Designing a nanobody against an addiction module antitoxin

The target is an addiction module antitoxin from Alphaproteobacteria, possibly a single domain of it: MPPVEWSLVARADLIGIVDYVSDHSLPAAEALRDALRAKIDRLPERPRAYRKGRVAGTREMVVGRHYVVVYRETPQAIRIMRVLHTARRWP

The starting nanobody, numbered sequentially along its chain, is: QVQLQESGGGSVQAGGSLTLSCAASGYRKKRKIMGWFRQAPGKENEGVAAITKKYTFTTYADSVKGRFTISRDNAKDTVYLRMNSLKPEDTAIYYCASLNVGRRLEGWDDYWGQGTQVTVSS

Predicted complex (target, then binder):
């Protein structure tokens, strides 16, 4: 299975989510980080299972009710481009 | 309007160290991520490191982990990149950026500095 590679912007998205949720609970923020990483780490099992994204060449994996992972499949890797929270669902 | 000014670039021998600074002005109270990016001649822009404002979470590109440290001084609205064990492949223009990440928001942009040159000779 191809490796998962994170763009720095996607890594920054994740620490931004953790930072925001930490206002509520640091343990909850860490649990969310770990759950998102676990779901993303399984993307190579079914890289084409998720809808095509708004940006050409990308796909979007919906995670729970609040997050969308934007990724692309290359011959060498699954590359994580963004981890996005919807504005209306962001606590 | 956010304005970013980089400083601290220069030339060093391989194995040397440099610290870059990024002074921010016009900064809003929104949660923004500060980051460093670099572009070497003939290569695409590469993200290097990022840091959050409130709780000081950090992340790094794999190519710089263990060698580079991002930090901030909130009293000075300044972000630093301490670069140790420099290699010739670290030669690039380094850009400071204020990123709108972790949330999809309408109508606001990332902000970028003008860049500072780092040259590492063997």
């Amino acid at each position: 299975m191809p490796p998962v590679e994170w763009s720095l912007v996607a890594r920054a998205d994740l620490i931004g989510i953790v930072d925001y949720v930490s206002d509520h609970s640091l343990p909850a923020a860490e649990a969310l980080r770990d759950a998102l990483r676990a779901k993303i780490d399984r993307l190579p099992e079914r890289p084409r299972a998720y809808r095509k994204g708004r940006v050409a060449g990308t796909r979007e994996m919906v995670v729970g009710r609040h997050y969308v992972v934007v990724y692309r499949e290359t011959p060498q890797a699954i590359r994580i481009m963004r981890v996005l929270h919807t504005a209306r669902r962001w606590p | 309007q956010v304005q970013l000014q980089e400083s601290g670039g220069g030339s060093v021998q391989a194995g040397g160290s440099l610290t870059l600074s990024c002074a921010a002005s016009g900064y809003r109270k929104k949660r923004k991520i500060m980051g460093w990016f670099r572009q070497a001649p003939g290569k695409e822009n590469e993200g290097v490191a990022a840091i959050t404002k409130k709780y000081t979470f950090t992340t790094y590109a794999d190519s710089v982990k263990g060698r580079f440290t991002i930090s901030r001084d909130n009293a000075k609205d300044t972000v630093y990149l301490r670069m140790n064990s420099l290699k010739p492949e670290d030669t690039a223009i380094y850009y400071c950026a204020s990123l709108n990440v972790g949330r999809r928001l309408e109508g606001w942009d990332d902000y970028w500095g003008q860049g500072t040159q780092v040259t590492v000779s063997s």

All structures and binding changes here are computed predictions rather than measurements.

The first candidate changes the binder's Lys54 to Arg, Phe57 to His and Gly102 to Asp. The way I see it, this is a large loss for predicted binding. No reliable pose emerges. Originally, Lys54 pairs with target Asp23, Phe57 covers target Ile15, Val18 and Asp19, and Gly102's backbone hydrogen-bonds to target Asp13, which might repel an incoming aspartate.

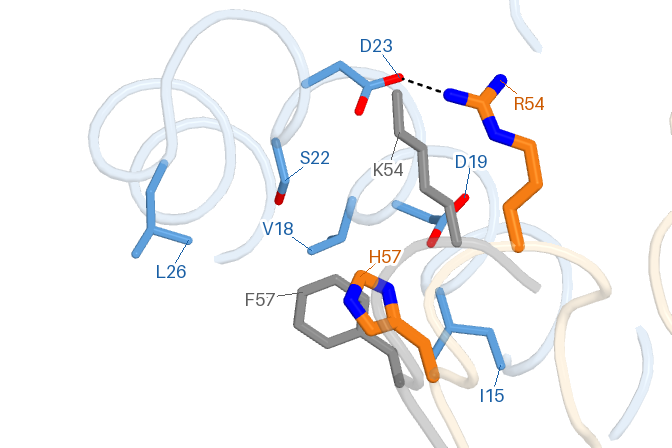
Phe57 to His and Lys54 to Arg near target Ile15, Val18, Asp19 and Asp23, with old side chains gray, new ones orange and target residues blue. Here and below, any dashes link polar atoms that lie close in one sampled model; the description keeps to bonds found in a majority of the models.

With Ile33 to Leu, Phe57 to Trp and Leu105 to Val, the modelled interaction is greatly weakened. Leu33 meets target Ala12 and Ile15, while Trp57 trades Ile15 for target Leu26. Binder Arg31 loses its salt bridges to target Asp19 and Asp23, perhaps outweighing the new packing.

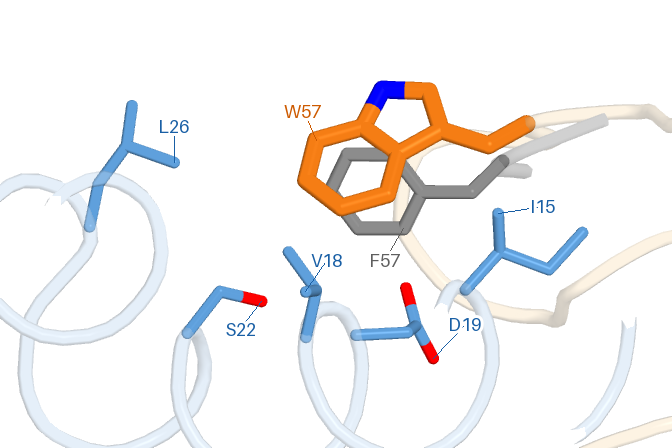
Phe57 to Trp near target Ile15, Val18 and Leu26.

With Ile33 to Glu and Thr59 to Asp, predicted engagement fades sharply. The complex cannot be placed confidently. Ile33 had grazed target Ala12 and Gly16, and Thr59 had rested on target Arg11 and Ile15. Burying acids against this largely nonpolar surface is probably costly.

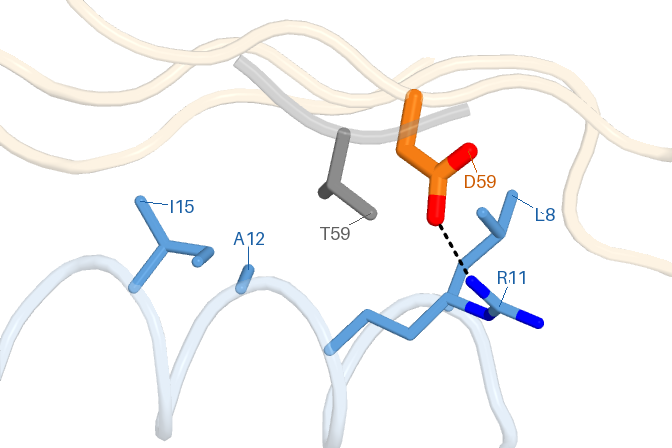
Thr59 to Asp near target Arg11 and Ile15.

I read Thr52 to Leu with Thr59 to Ile as a large predicted loss. Ile59 adds packing on target Leu8 and Ala12, but Leu52 has no hydroxyl to keep the hydrogen bond to target Asp19 and loses steady contact altogether. Binder Tyr55's backbone bond to Asp19 also disappears.

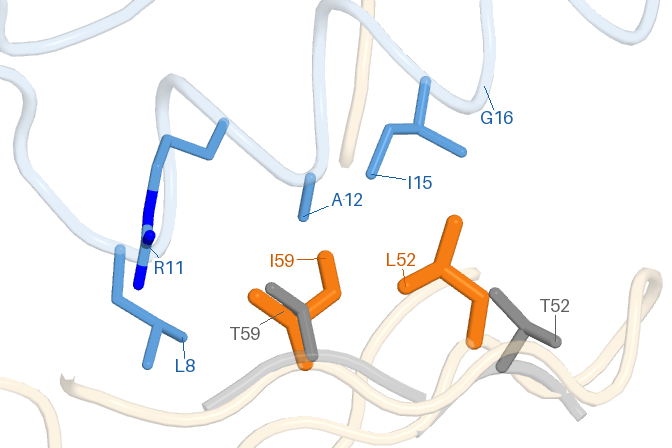
Thr59 to Ile and Thr52 to Leu near target Leu8, Ala12 and Ile15, with the old binder laid onto the new pose.

In the Tyr55 to Phe, Phe57 to Tyr variant, the computed interaction is weakened. Tyr57 keeps the old ring's contacts, whereas Phe55 loses the hydrogen bond to target Asp23 and packing on target Ser22. The missing hydroxyl at 55 is the likelier cause.

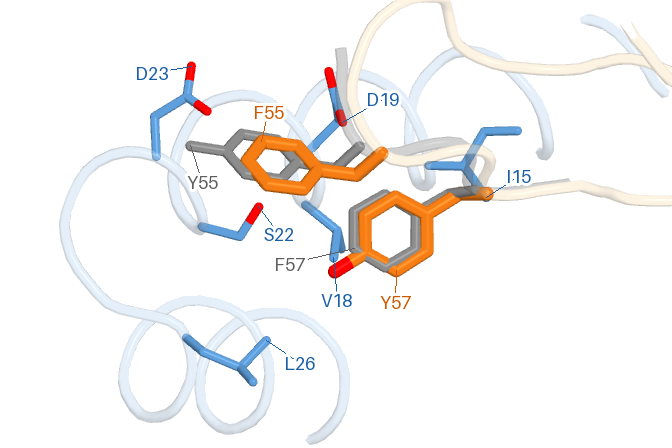
Phe57 to Tyr and Tyr55 to Phe near target Val18, Ser22 and Asp23.

Changing Ala50 to Phe, Thr52 to His and Arg103 to Phe makes predicted engagement fall steeply. No convincing pose remains. Arg103 had only brushed target His85, but Ala50 and Thr52 had both faced target Ile15, where rings may not fit.

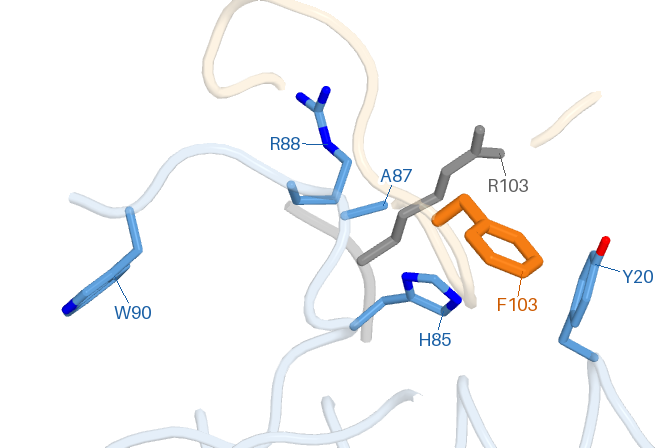
Arg103 to Phe near target Tyr20 and His85.

Arg31 to Asn, Phe57 to Asn and Arg103 to Tyr amount to a large loss for modelled binding. Neutral Asn31 cannot form the salt bridges to target Asp19 and Asp23, and Asn57 retains only target Ile15. Tyr103 still merely skims target His85. The pose moves, breaking hydrogen bonds from binder Thr52 and Tyr55 to Asp19.

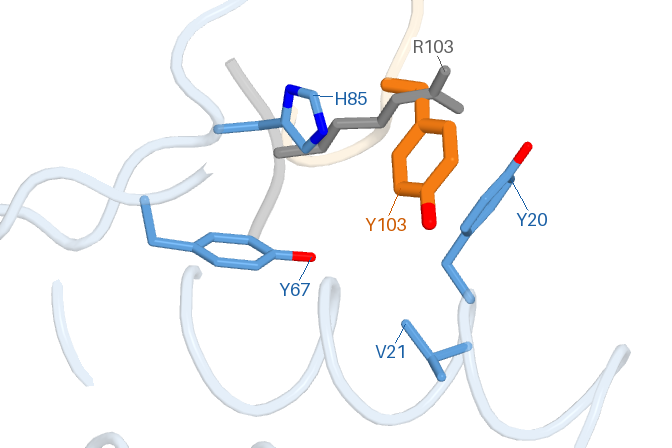
Arg103 to Tyr near target Tyr20 and His85, with the old binder laid onto the new pose.

With Phe57 to Ser and Val101 to Leu, the predicted interaction is severely weakened. The pose becomes uncertain. Serine probably leaves target Ile15 and Val18 uncovered, while leucine may crowd target Ala12 and Asp13, where valine had packed.

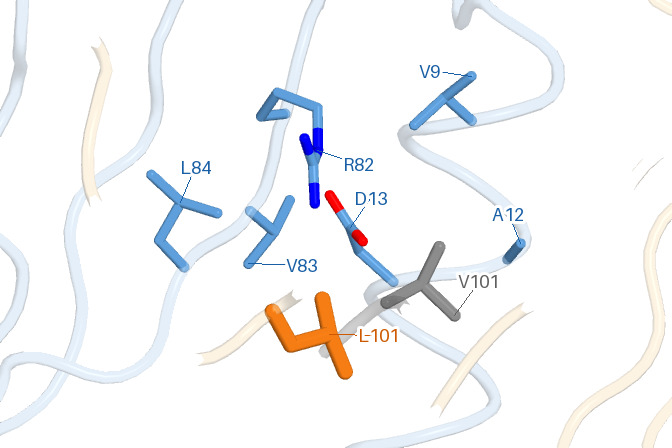
Val101 to Leu near target Ala12 and Asp13.

For Thr56 to Met with Thr59 to Ile, computed engagement fades. Met56, like threonine, hardly reaches target Asp19. Ile59 again spreads onto target Leu8 and Ala12. Target Arg11 gains a hydrogen bond to binder Tyr60's backbone but loses its salt bridge with binder Asp62, possibly a poor exchange.

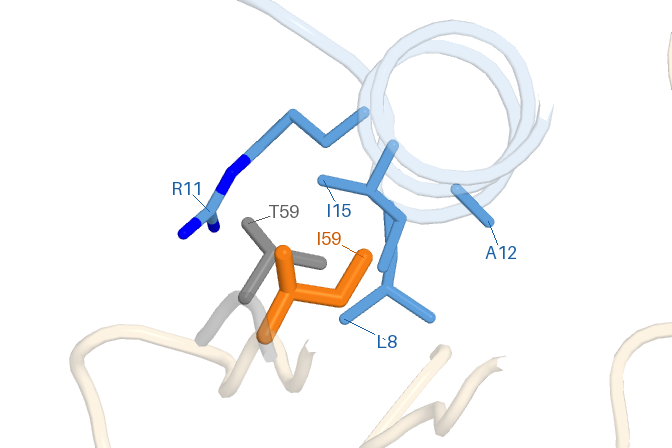
Thr59 to Ile near target Leu8, Arg11, Ala12 and Ile15.

The way I see it, Val101 to Gly, Trp108 to Pro and Asp110 to Ile together are a gain for predicted binding. Gly101 gives up valine's packing on target Ala12 and Asp13, while binder Ile33 settles onto target Gly16. Positions 108 and 110 make no steady contact before or after. The CDR3 loop may sit more comfortably, though no single replacement can be credited. All three carry forward in the new incumbent, the best design so far.

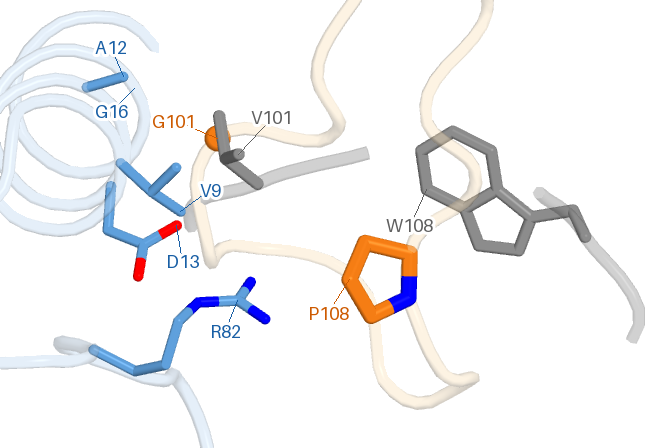
Val101 to Gly and Trp108 to Pro, with target Ala12, Asp13 and Gly16.

In the Lys54 to His, Thr58 to Met variant, the modelled interaction is weakened. Position 58 still only grazes target Ile15. Histidine, usually neutral, offers target Asp23 a hydrogen bond in place of lysine's salt bridge and packing, suggesting that charge matters here.

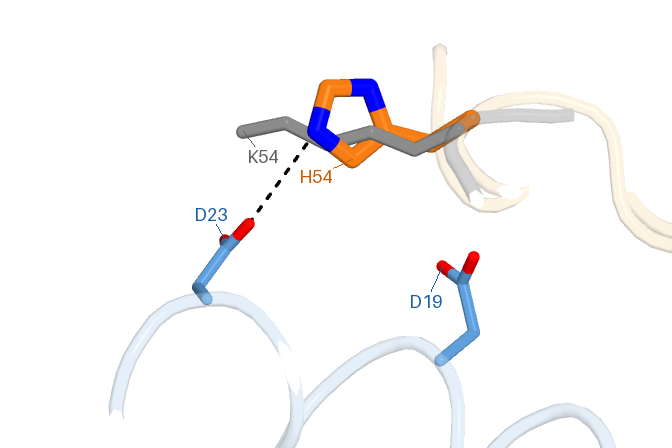
Lys54 to His near target Asp19 and Asp23.

With Ile33 to Pro and Thr58 to Asn, predicted engagement drops sharply. Position 33 moves from target Ala12 and Gly16 to Ile15 and Asp19, and 58 loses its faint contact. Proline may distort CDR1: the binder shifts and, despite new contacts elsewhere, its Thr52 and Tyr55 lose their hydrogen bonds to Asp19.

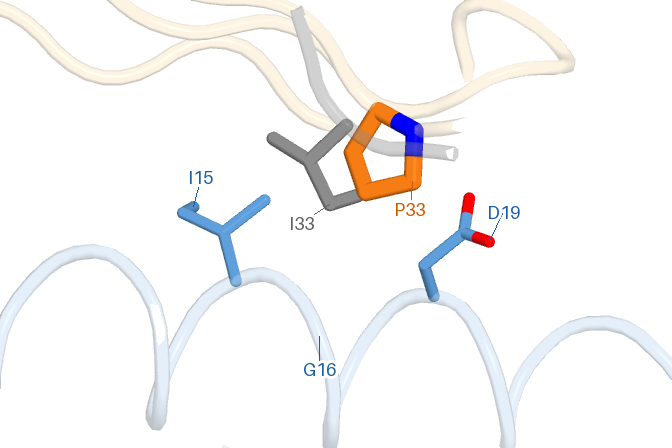
Ile33 to Pro near target Ile15, Gly16 and Asp19, with the old binder laid onto the new pose.

I read Thr52 to Ser with Thr56 to Arg as a predicted gain. Ser52 keeps the hydrogen bond to target Asp19, and binder Lys54's backbone adds another, although positions 52 and 59 stop packing on target Ile15. Arg56 comes into light contact with Asp19. The smaller serine may let CDR2 settle, or the added charge may attract the acid. Both replacements join the incumbent.

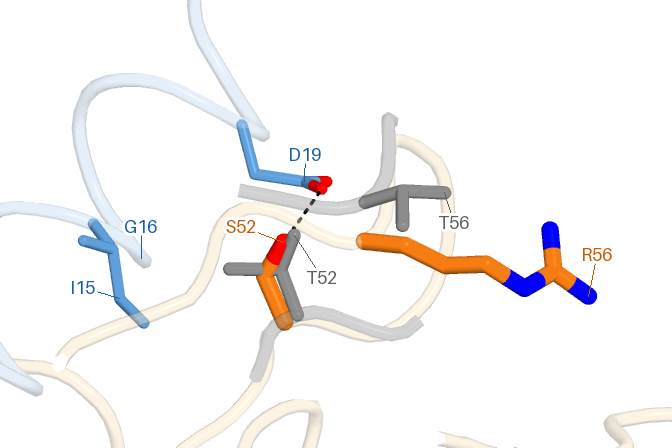
Thr52 to Ser and Thr56 to Arg near target Ile15 and Asp19.

With Lys30 to Arg, Ile51 to Glu and Leu105 to Ile, the computed interaction is greatly weakened. Position 30 stays clear of the target and Ile105 reaches target Arg88, but the pose shifts and binder Lys54 loses its bond to target Asp19. Ile51 had scarcely touched target Ile15; it typically points into a nanobody's core, so glutamate may disturb the fold.

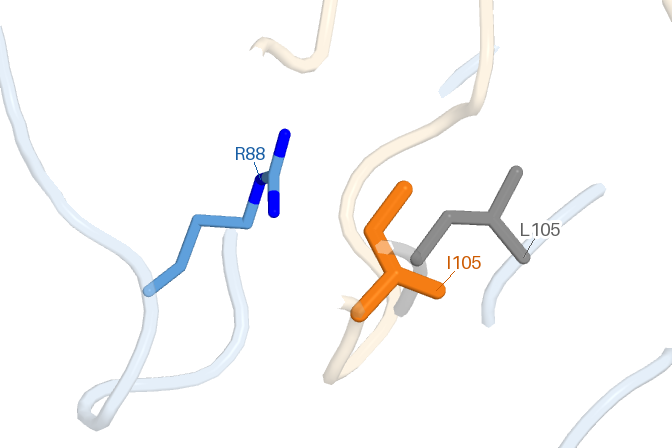
Leu105 to Ile near target Arg88, with the old binder laid onto the new pose.

For Ile33 to Thr, Ser52 to Arg and Phe57 to Asn, predicted engagement falls steeply. There is no trustworthy pose. Arginine may be too long for serine's place beside target Asp19, and the other replacements put polar groups where hydrophobic ones had covered target Ala12, Ile15 and Val18.

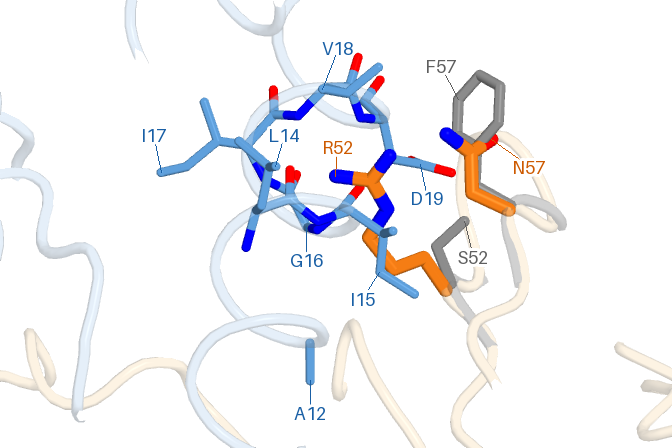
Ser52 to Arg and Phe57 to Asn near target Ile15, Val18 and Asp19, with the variant laid onto the earlier design's pose.

Arg28 to Pro with Ala50 to Ile is a large loss for modelled binding. Position 28 makes no steady contact either way. Ile50 presses on target Leu8 and Ala12, which alanine only brushed, but binder Phe37 loses Leu8, and the backbones of binder Lys54 and Tyr55 release target Asp19. The bulk may act as a wedge.

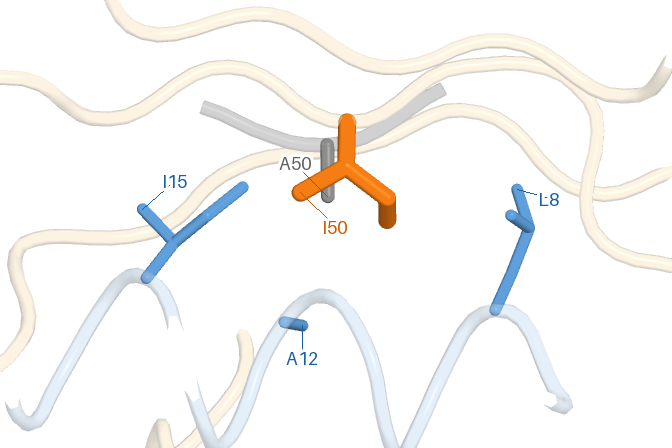
Ala50 to Ile near target Leu8, Ala12 and Ile15.

In the Ser52 to Trp, Phe57 to Leu variant, the predicted interaction is severely weakened. Trp52 packs on target Ile15 and Asp19 without serine's hydrogen bond, and Leu57 keeps only a trace of the ring's contacts. The pose shifts, and a new salt bridge from binder Lys32 to Asp19 apparently cannot compensate.

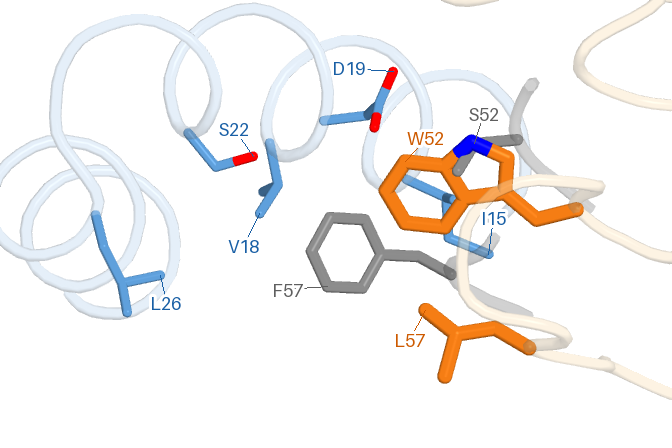
Ser52 to Trp and Phe57 to Leu near target Ile15, Val18 and Asp19.

With Ser52 to Tyr, Tyr55 to Arg and Arg103 to Tyr, computed engagement fades sharply. Tyr52 still hydrogen-bonds to target Asp19, and Tyr103 extends from target Tyr20 to Ile17 and His85. However, the binder moves and Arg55 loses tyrosine's whole hold on target Asp19, Ser22 and Asp23, so positive charge alone seems no substitute for fit.

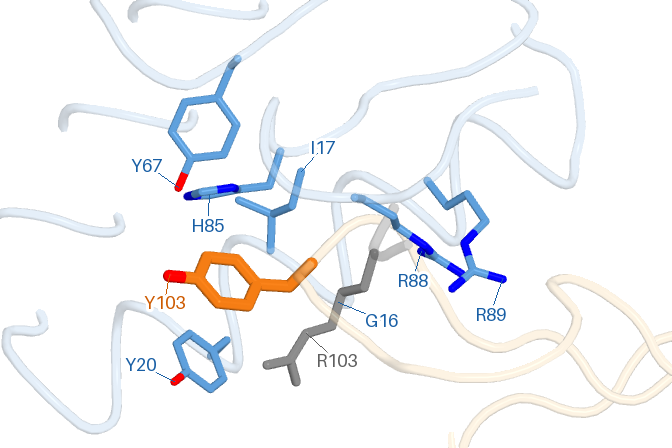
Arg103 to Tyr near target Ile17, Tyr20 and His85.

The best design overall carries Thr52 to Ser, Thr56 to Arg, Val101 to Gly, Trp108 to Pro and Asp110 to Ile. It has a confidently modelled interface and is predicted to bind better than the start: QVQLQESGGGSVQAGGSLTLSCAASGYRKKRKIMGWFRQAPGKENEGVAAISKKYRFTTYADSVKGRFTISRDNAKDTVYLRMNSLKPEDTAIYYCASLNGGRRLEGPDIYWGQGTQVTVSS

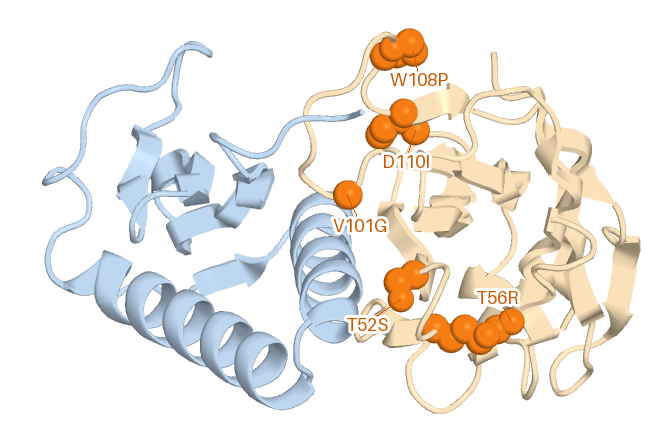
The final complex, with the target pale blue, the binder pale orange and side chains that differ from the start as orange spheres.

Because replacements came in groups, individual preferences are inferences. The predictions favor a binder whose CDR2 grips target Asp19 and Asp23 with a small hydroxyl residue at 52, lysine at 54, tyrosine at 55 and the backbone of the latter two. The target's nonpolar surface suits binder Phe57 over Ile15 and Val18, Ile33 over Ala12 and Gly16, and Phe37 over Leu8 and Val9, with binder Thr59 against target Arg11.

In CDR3, the favored design has glycines at 101 and 102, the latter's backbone bonding to target Asp13 and His85. Binder Arg103 lies on target Tyr20, while binder Asn100 and Asp109 engage target Arg82. The predictions argue against bulk at binder positions 50 and 52, acids beside the nonpolar surface, giving up Phe57, and extra packing that costs the hydrogen bonds to target Asp19.